The target is a DeoR/GlpR family DNA-binding transcription regulator from Pseudomonas aeruginosa.

Target sequence: PPPSGEHENAFQTRMNEHAQEKRAVARYAAGLFGPGDSIFIDTGTTTLLFARELARQSHLTVITNSLLIAGSVGASGNRAFMIGGEYRPESEQNVGALAIEQIARFNAEHAVITVGALNGDGAMDFSIEEAEIARAMIAQARQLTVIADSSKLGRRALFQVFPLSRINRLVVDRKPTGELWEALQQARVEVHEAPLRTPQA

Starting minibinder sequence: MSKKLRPVMEDTYDRLVEKYNNTDDGEEREELLDMIKRMKKLYKKAIKAGNGSYDEEVAALIHKAGMMFLGK

Predicted starting complex, target first:
């Protein structure tokens, strides 16, 4: 019989997709934060890489619904608050009403959120449960930084999570062009282009 | 198919095809191909119907494809 597919789930597979771009975005975004910062971080492959970069620092406070993110940042001189809720094993995250209620008990200076798609209509996702988590974190944060590799730009998904006007900063590996670029400018989004790392010549 | 769902389905299909063309793993390639065929078949049915009678089925397939292959 064929081997079980349970050894490789969709989240683990996506960790390896566009990995160079995701790492570049994660490294750049981690440099925007420092000691004393409080940060909500949602669950996603790019935000996990971001959390791993943040774990090189200390004296951060992170609030997350991701077991993997909490484990990464909490293993190094940082405080990690893990939001409880209904467990989703594929991405090792907690979701649902209890998670939303817990998020509402925190205030943070920042939220760092990733997306399934970003276009002129806003940030989009395929999962209502994940969209609700992101919205809850954004509501309790002073500033929103969206991080995404360029494969998400100009794409579509089922659910609008938030409009472009909610975004303070966007970190991408390649600046968008055309309609999305114009919409981001109209929304006054600060766009950062993370350089891809290359070996020195 | 509703005006709102059609572009989402078309883009989801395009993203799956792009991923299929860039995936070397045999098991993942088979799963992608199956999903691509399912989306193409349902798209043709929904377009031919010319109304929203397939919208729930279309949304469910987009959701499944997104969660399996295109999530964050």
């Amino acid at each position: 019989p064929p081997p079980s597919g349970e050894h490789e789930n969709a989240f683990q597979t996506r960790m390896n997709e566009h990995a160079q771009e995701k790492r570049a975005v994660a490294r750049y975004a981690a440099g925007l934060f420092g000691p004393g910062d409080s940060i909500f971080i949602d669950t996603g492959t790019t935000t996990l890489l971001f959390a791993r970069e943040l774990a090189r620092q200390s004296h951060l406070t992170v609030i997350t619904n991701s077991l993997l993110i909490a484990g990464s940042v909490g293993a190094s001189g940082n405080r990690a608050f893990m939001i409880g809720g209904e467990y989703r094993p594929e991405s090792e995250q907690n979701v649902g009403a209890l998670a939303i209620e817990q998020i509402a008990r925190f205030n943070a200076e920042h939220a760092v959120i990733t997306v399934g798609a970003l276009n002129g209509d806003g940030a989009m996702d395929f999962s209502i449960e994940e969209a609700e988590i992101a919205r809850a974190m954004i509501a309790q944060a002073r500033q929103l930084t969206v991080i995404a590799d360029s494969s998400k730009l100009g794409r579509r998904a089922l659910f609008q999570v938030f409009p472009l006007s909610r975004i303070n900063r966007l970190v991408v590996d390649r600046k968008p062009t055309g309609e999305l670029w114009e919409a981001l400018q109209q929304a006054r989004v600060e766009v950062h282009e993370a350089p891809l790392r290359t070996p020195q010549a | 198919m509703s005006k709102k769902l059609r572009p989402v389905m078309e883009d989801t299909y395009d993203r799956l095809v792009e991923k299929y063309n860039n995936t070397d793993d045999g098991e993942e390639r088979e799963e992608l191909l199956d999903m691509i065929k399912r989306m193409k078949k349902l798209y043709k049915k929904a377009i031919k119907a010319g109304n929203g009678s397939y919208d729930e089925e279309v949304a469910a397939l987009i959701h499944k494809a997104g969660m399996m292959f295109l999530g964050k």

Every structure and binding outcome here comes from computation, with nothing measured.

## Candidate 1

We begin with phenylalanine in place of the binder's Gly66, and predicted affinity drops sharply. Gly66, in helix 3, just grazes the target's Phe126. The candidate has no reliable docked structure, so we can only infer that a ring needs more room than this spot offers. The starting design remains our incumbent.

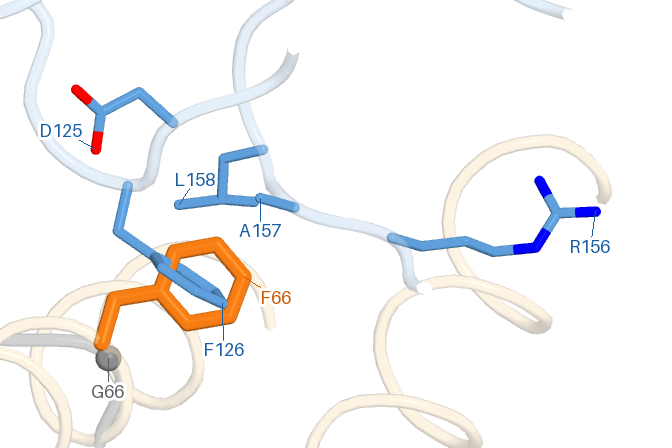
Phenylalanine in place of Gly66, overlaid on the earlier pose near target Phe126 and Leu158, with the old side chain gray, the new one orange and target residues blue. Here and below, any dashes link polar atoms that lie close in one sampled model; the description keeps to bonds found in a majority of the models.

## Candidate 2

With phenylalanine in place of Leu5, threonine in place of Asp11 and methionine in place of Phe69, predicted binding is far worse than the incumbent's. Leu5 and Phe69 only brush the target. Asp11, in helix 1, forms a salt bridge with target Arg155 and a hydrogen bond to the backbone of Arg156. That makes it a natural suspect, but three changes and an uncertain pose prevent us from assigning blame.

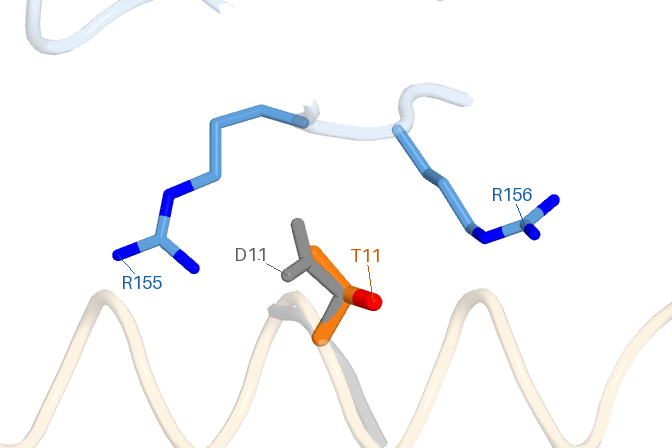
Threonine in place of Asp11, overlaid on the earlier pose beside target Arg155 and Arg156.

## Candidate 3

The predicted effect of glutamate in place of Lys72 is a large reduction in binding. This C-terminal lysine forms salt bridges with the target's Asp42 and Asp125, lies against Glu130, and hydrogen-bonds to Thr45 and Thr114. The candidate finds no dependable pose, plausibly because we have put a negative charge among acidic residues.

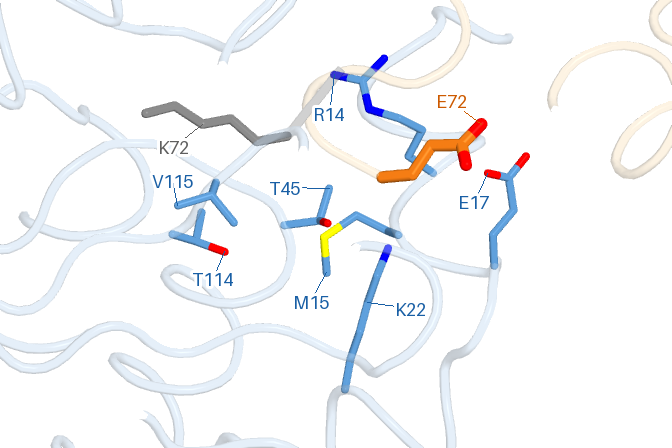
Glutamate in place of Lys72, overlaid on the earlier pose near target Arg14, Thr45, Thr114 and Val115.

## Candidate 4

The binder with glutamine in place of Met68 is expected to bind more avidly than the incumbent. Met68, in helix 3, skims the target's Ala10. Glutamine skims both Ala10 and Arg14, while the binder's Lys72 loses its hydrogen bond to the Thr114 backbone. A polar amide may suit this edge of the interface, though such light contacts hardly explain the gain. This becomes our incumbent.

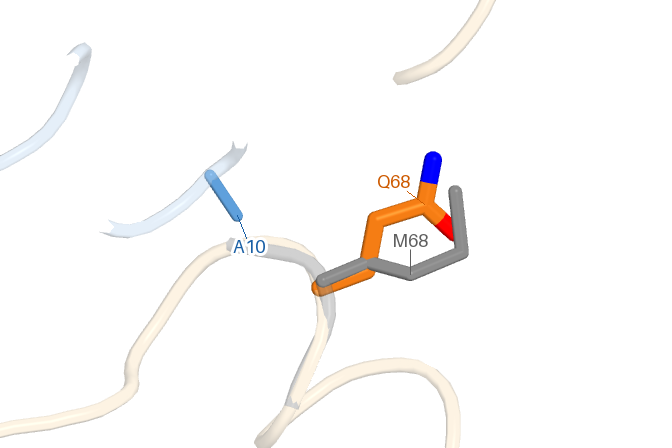
Glutamine in place of Met68, beside target Ala10.

## Candidate 5

Once we put aspartate in place of Ser2, lysine in place of Pro7 and glutamine in place of Glu31, the modelled interaction strengthens. Positions 2 and 31 have no lasting target contact, before or after. Lys7 rests on the target's Arg156 as proline did, despite their like charges. Elsewhere, binder His63 picks up contact with target Leu158, and Lys72 recovers its bond to Thr114.

Removing proline may steady helix 1, but we cannot credit any single substitution. All three go forward.

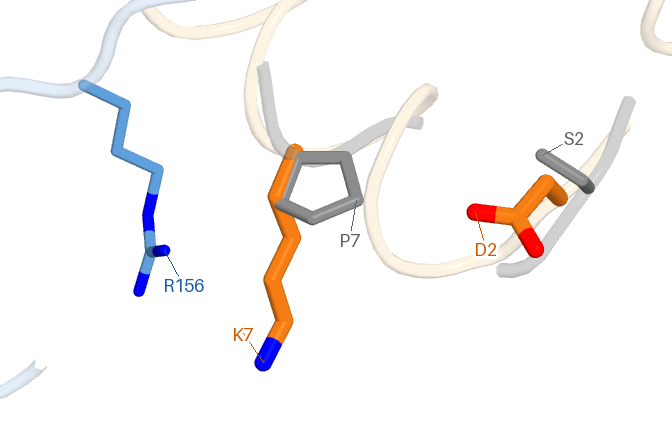
Lysine in place of Pro7 and aspartate in place of Ser2, with target Arg156.

## Candidate 6

With serine in place of Glu28, leucine in place of His63 and methionine in place of Lys64, the binder is predicted to hold the target far more loosely. Glu28 sits near the target's like-charged Glu17, His63 lies against target Leu158, and Lys64 has no regular partner. Losing the histidine's fit could matter, but without a trustworthy pose we cannot separate the three. We keep the incumbent.

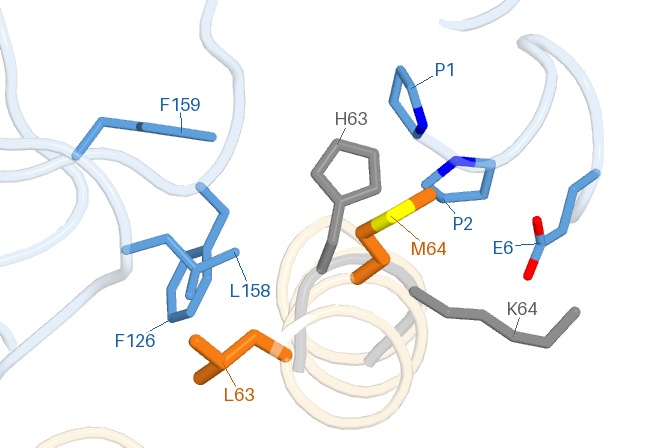
Leucine in place of His63 and methionine in place of Lys64, overlaid on the earlier pose near target Phe126, Leu158 and Phe159.

## Candidate 7

Now glutamine in place of Asp11: computed affinity is down steeply. Glutamine still touches the target's Arg155 and Arg156, but the salt bridge and the hydrogen bond to the backbone are gone. The binder's Lys7 also slips off Arg156. A longer, neutral side chain apparently cannot do the job of a short carboxylate in this basic loop.

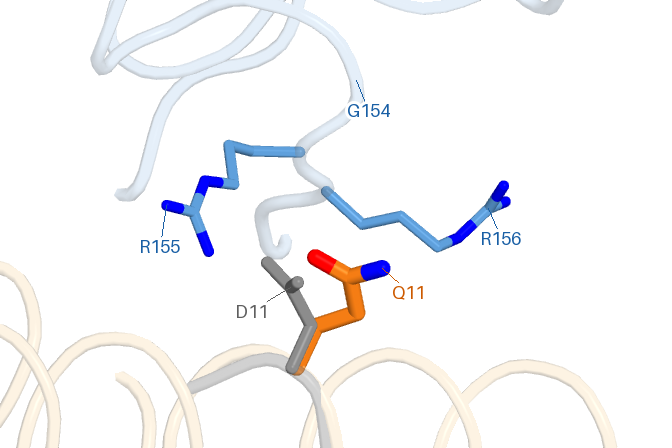
Glutamine in place of Asp11, with target Gly154, Arg155 and Arg156.

## Candidate 8

With threonine in place of Asp11, this time alone, predicted binding is much worse than the incumbent's. Threonine keeps only the packing against target Arg156. So two neutral replacements, one longer and one compact, lose the same polar interactions, which points to the carboxylate itself. This substitution could also have been enough to sink candidate 2.

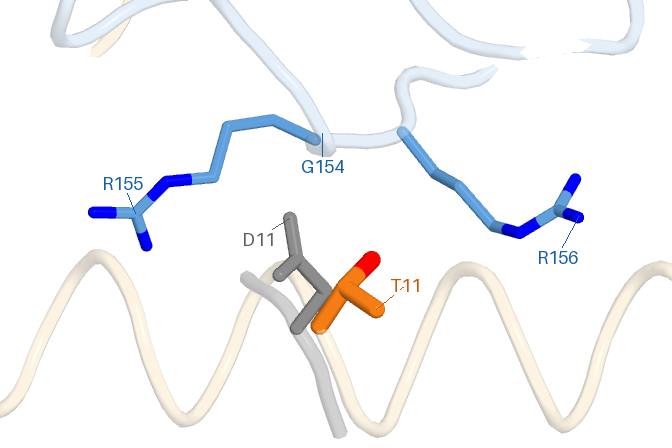
Threonine in place of Asp11, with target Gly154, Arg155 and Arg156.

## Candidate 9

The computed effect of glutamine in place of Lys19 is an improvement in binding. Lys19, in helix 1, forms a salt bridge with the target's Glu17. Glutamine gives that up and simply rests against the same residue.

Notice what moves elsewhere. Binder Glu28 now touches target Thr13, and the backbone of binder Met67 hydrogen-bonds to target Arg14. Meanwhile His63 loses Leu158, and Lys72 loses its hydrogen bond to Thr114. Perhaps the binder settles into a position worth more than the salt bridge. We take this as the incumbent.

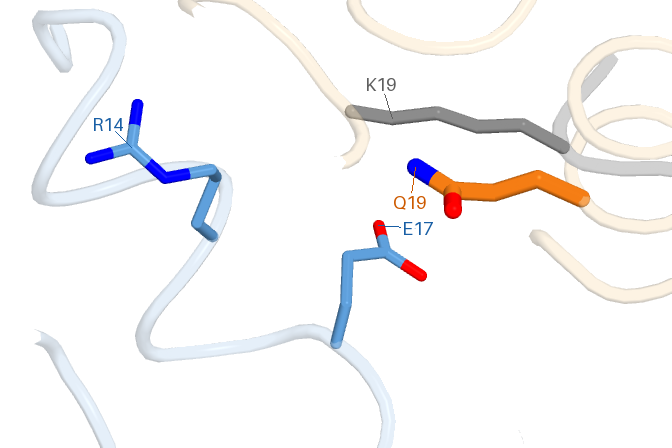
Glutamine in place of Lys19, near target Arg14 and Glu17.

## Candidate 10

The binder with lysine in place of Arg15 is expected to bind far less avidly than the incumbent. Arg15, in helix 1, hydrogen-bonds to the backbones of target Gly116 and Arg156 and lies against Arg155. Lysine preserves the charge, yet yields no convincing pose. The likely requirement is arginine's flat guanidinium group, whose spread of donors can bridge separate backbone sites.

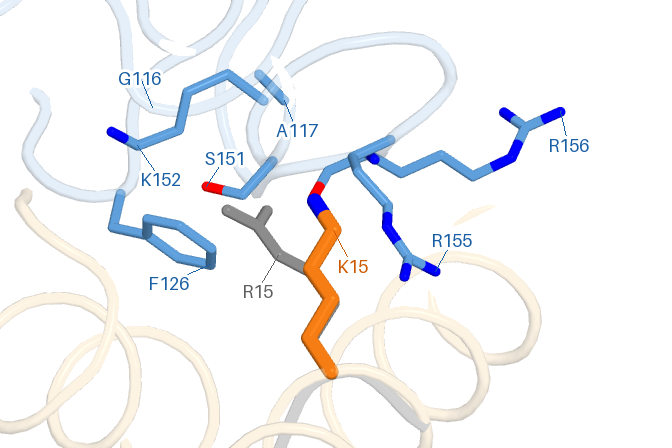
Lysine in place of Arg15, overlaid on the earlier pose near target Gly116, Arg155 and Arg156.

## Candidate 11

Once phenylalanine stands in place of Gln68, the predicted interaction weakens greatly. In the incumbent, Gln68 sits against the target's Ala10; with the ring, the docking becomes uncertain. Glutamine has now outperformed both methionine and phenylalanine, suggesting that this position prefers a flexible, polar side chain.

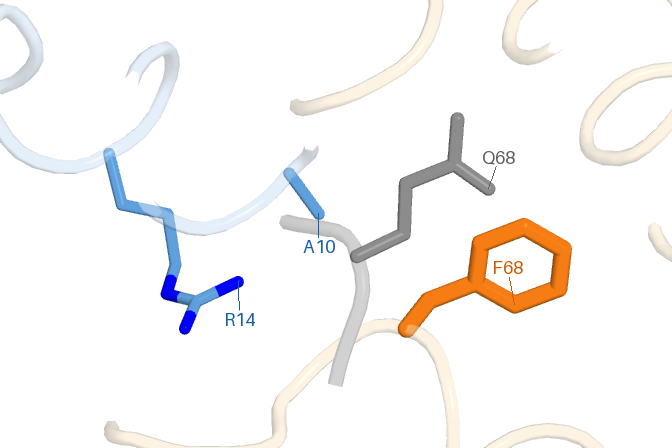
Phenylalanine in place of Gln68, near target Ala10 and Arg14.

## Candidate 12

With arginine in place of Lys48, the binder is predicted to hold the target about as before. Neither side chain makes a persistent target contact from this position in helix 2, and the charge is unchanged, so a neutral result makes sense. The incumbent keeps its lysine.

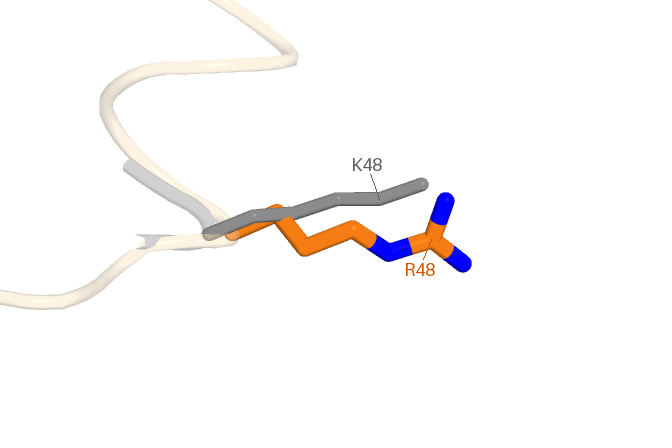
Arginine in place of Lys48, with no target residue near enough to draw.

## Candidate 13

Next, methionine in place of Gln19: predicted affinity is essentially flat. Methionine leans on the target's Glu17 as glutamine does, although binder Arg15 loses its hydrogen bond to the Arg156 backbone. Since two uncharged side chains do about equally well, the earlier gain probably owes more to removing lysine than to adding an amide. We retain glutamine.

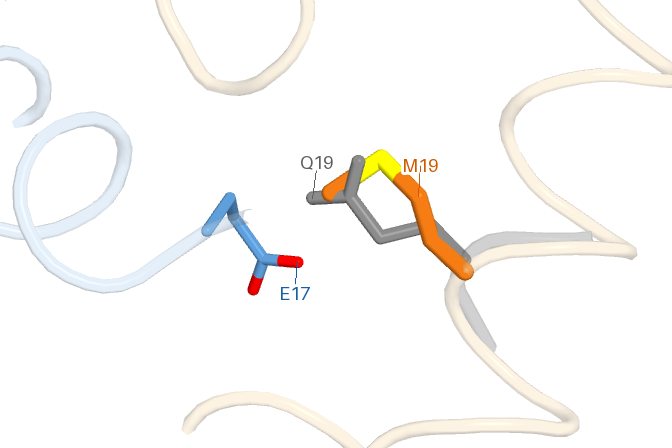
Methionine in place of Gln19, beside target Glu17.

## Candidate 14

With methionine in place of Thr12, glutamate in place of Phe69 and isoleucine in place of Leu70, modelled binding is far poorer than the incumbent's. Thr12 grazes the target's Phe126, Leu70 packs against it, and Phe69 lightly touches target Thr13 and Arg14. No credible pose emerges. Reshaping the packing around Phe126 could be responsible, as could swapping a ring for a charge; we cannot tell which.

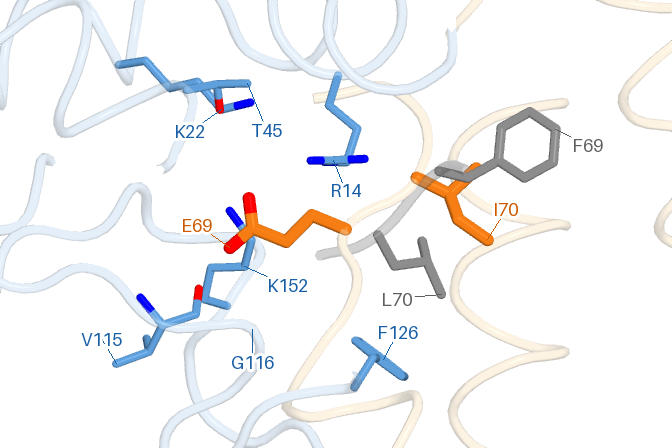
Isoleucine in place of Leu70 and glutamate in place of Phe69, overlaid on the earlier pose near target Arg14, Thr45 and Phe126.

## Candidate 15

The predicted effect of tryptophan in place of Arg15 is a severe reduction in binding. The indole packs against the target's Phe126, Lys152 and Arg155, but the hydrogen bonds to the Gly116 and Arg156 backbones disappear. Together with the lysine result, this suggests that neither bulk nor charge alone replaces arginine's hydrogen-bonding geometry.

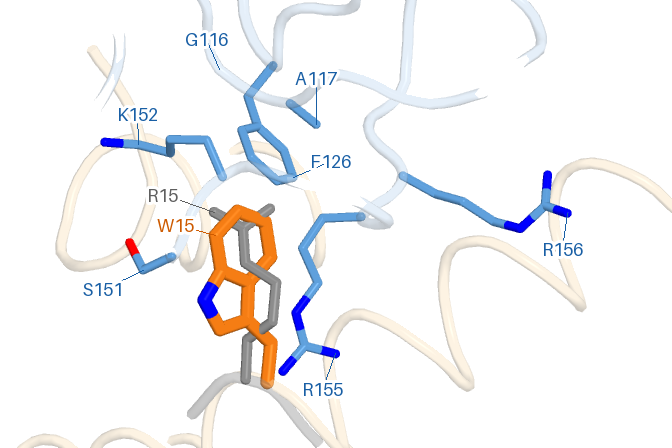
Tryptophan in place of Arg15, among target Gly116, Phe126, Lys152, Arg155 and Arg156.

## What the target wants

The best design is candidate 9, which carries Asp2, Lys7, Gln19, Gln31 and Gln68. It is predicted to bind far better than the starting design, with a confidently modelled interface.

Final sequence: MDKKLRKVMEDTYDRLVEQYNNTDDGEEREQLLDMIKRMKKLYKKAIKAGNGSYDEEVAALIHKAGMQFLGK

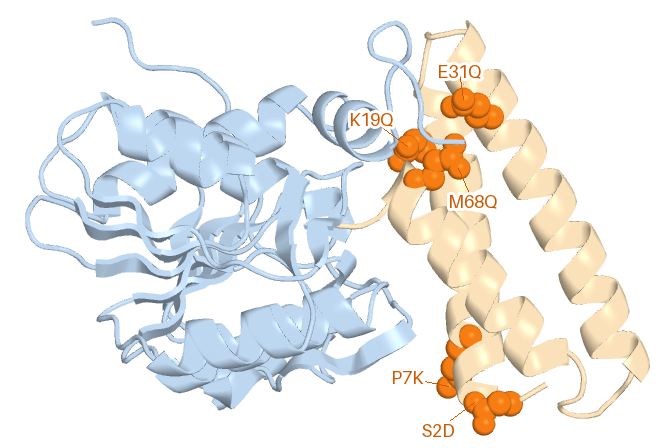
The final complex, with the target pale blue, the binder pale orange and side chains that differ from the start as orange spheres.

The predictions favor keeping three charged anchors on the binder. Asp11 offers a short carboxylate to target Arg155 and the Arg156 backbone. Arg15 reaches the backbones of target Gly116 and Arg156. Lys72 brings positive charge to target Asp42 and Asp125.

In helix 3, the modelled binder packs Ile62, Met67 and Leu70 against the target's Phe126, with His63 hydrogen-bonding to that residue's backbone, though none of these four was tested alone. At the edges, the predictions favor glutamine at binder position 68 and an uncharged residue, glutamine or methionine, at 19.

They argue against neutralizing Asp11, reversing the charge of Lys72, replacing Arg15 even with lysine, and introducing aromatic bulk at binder positions 15, 66 or 68.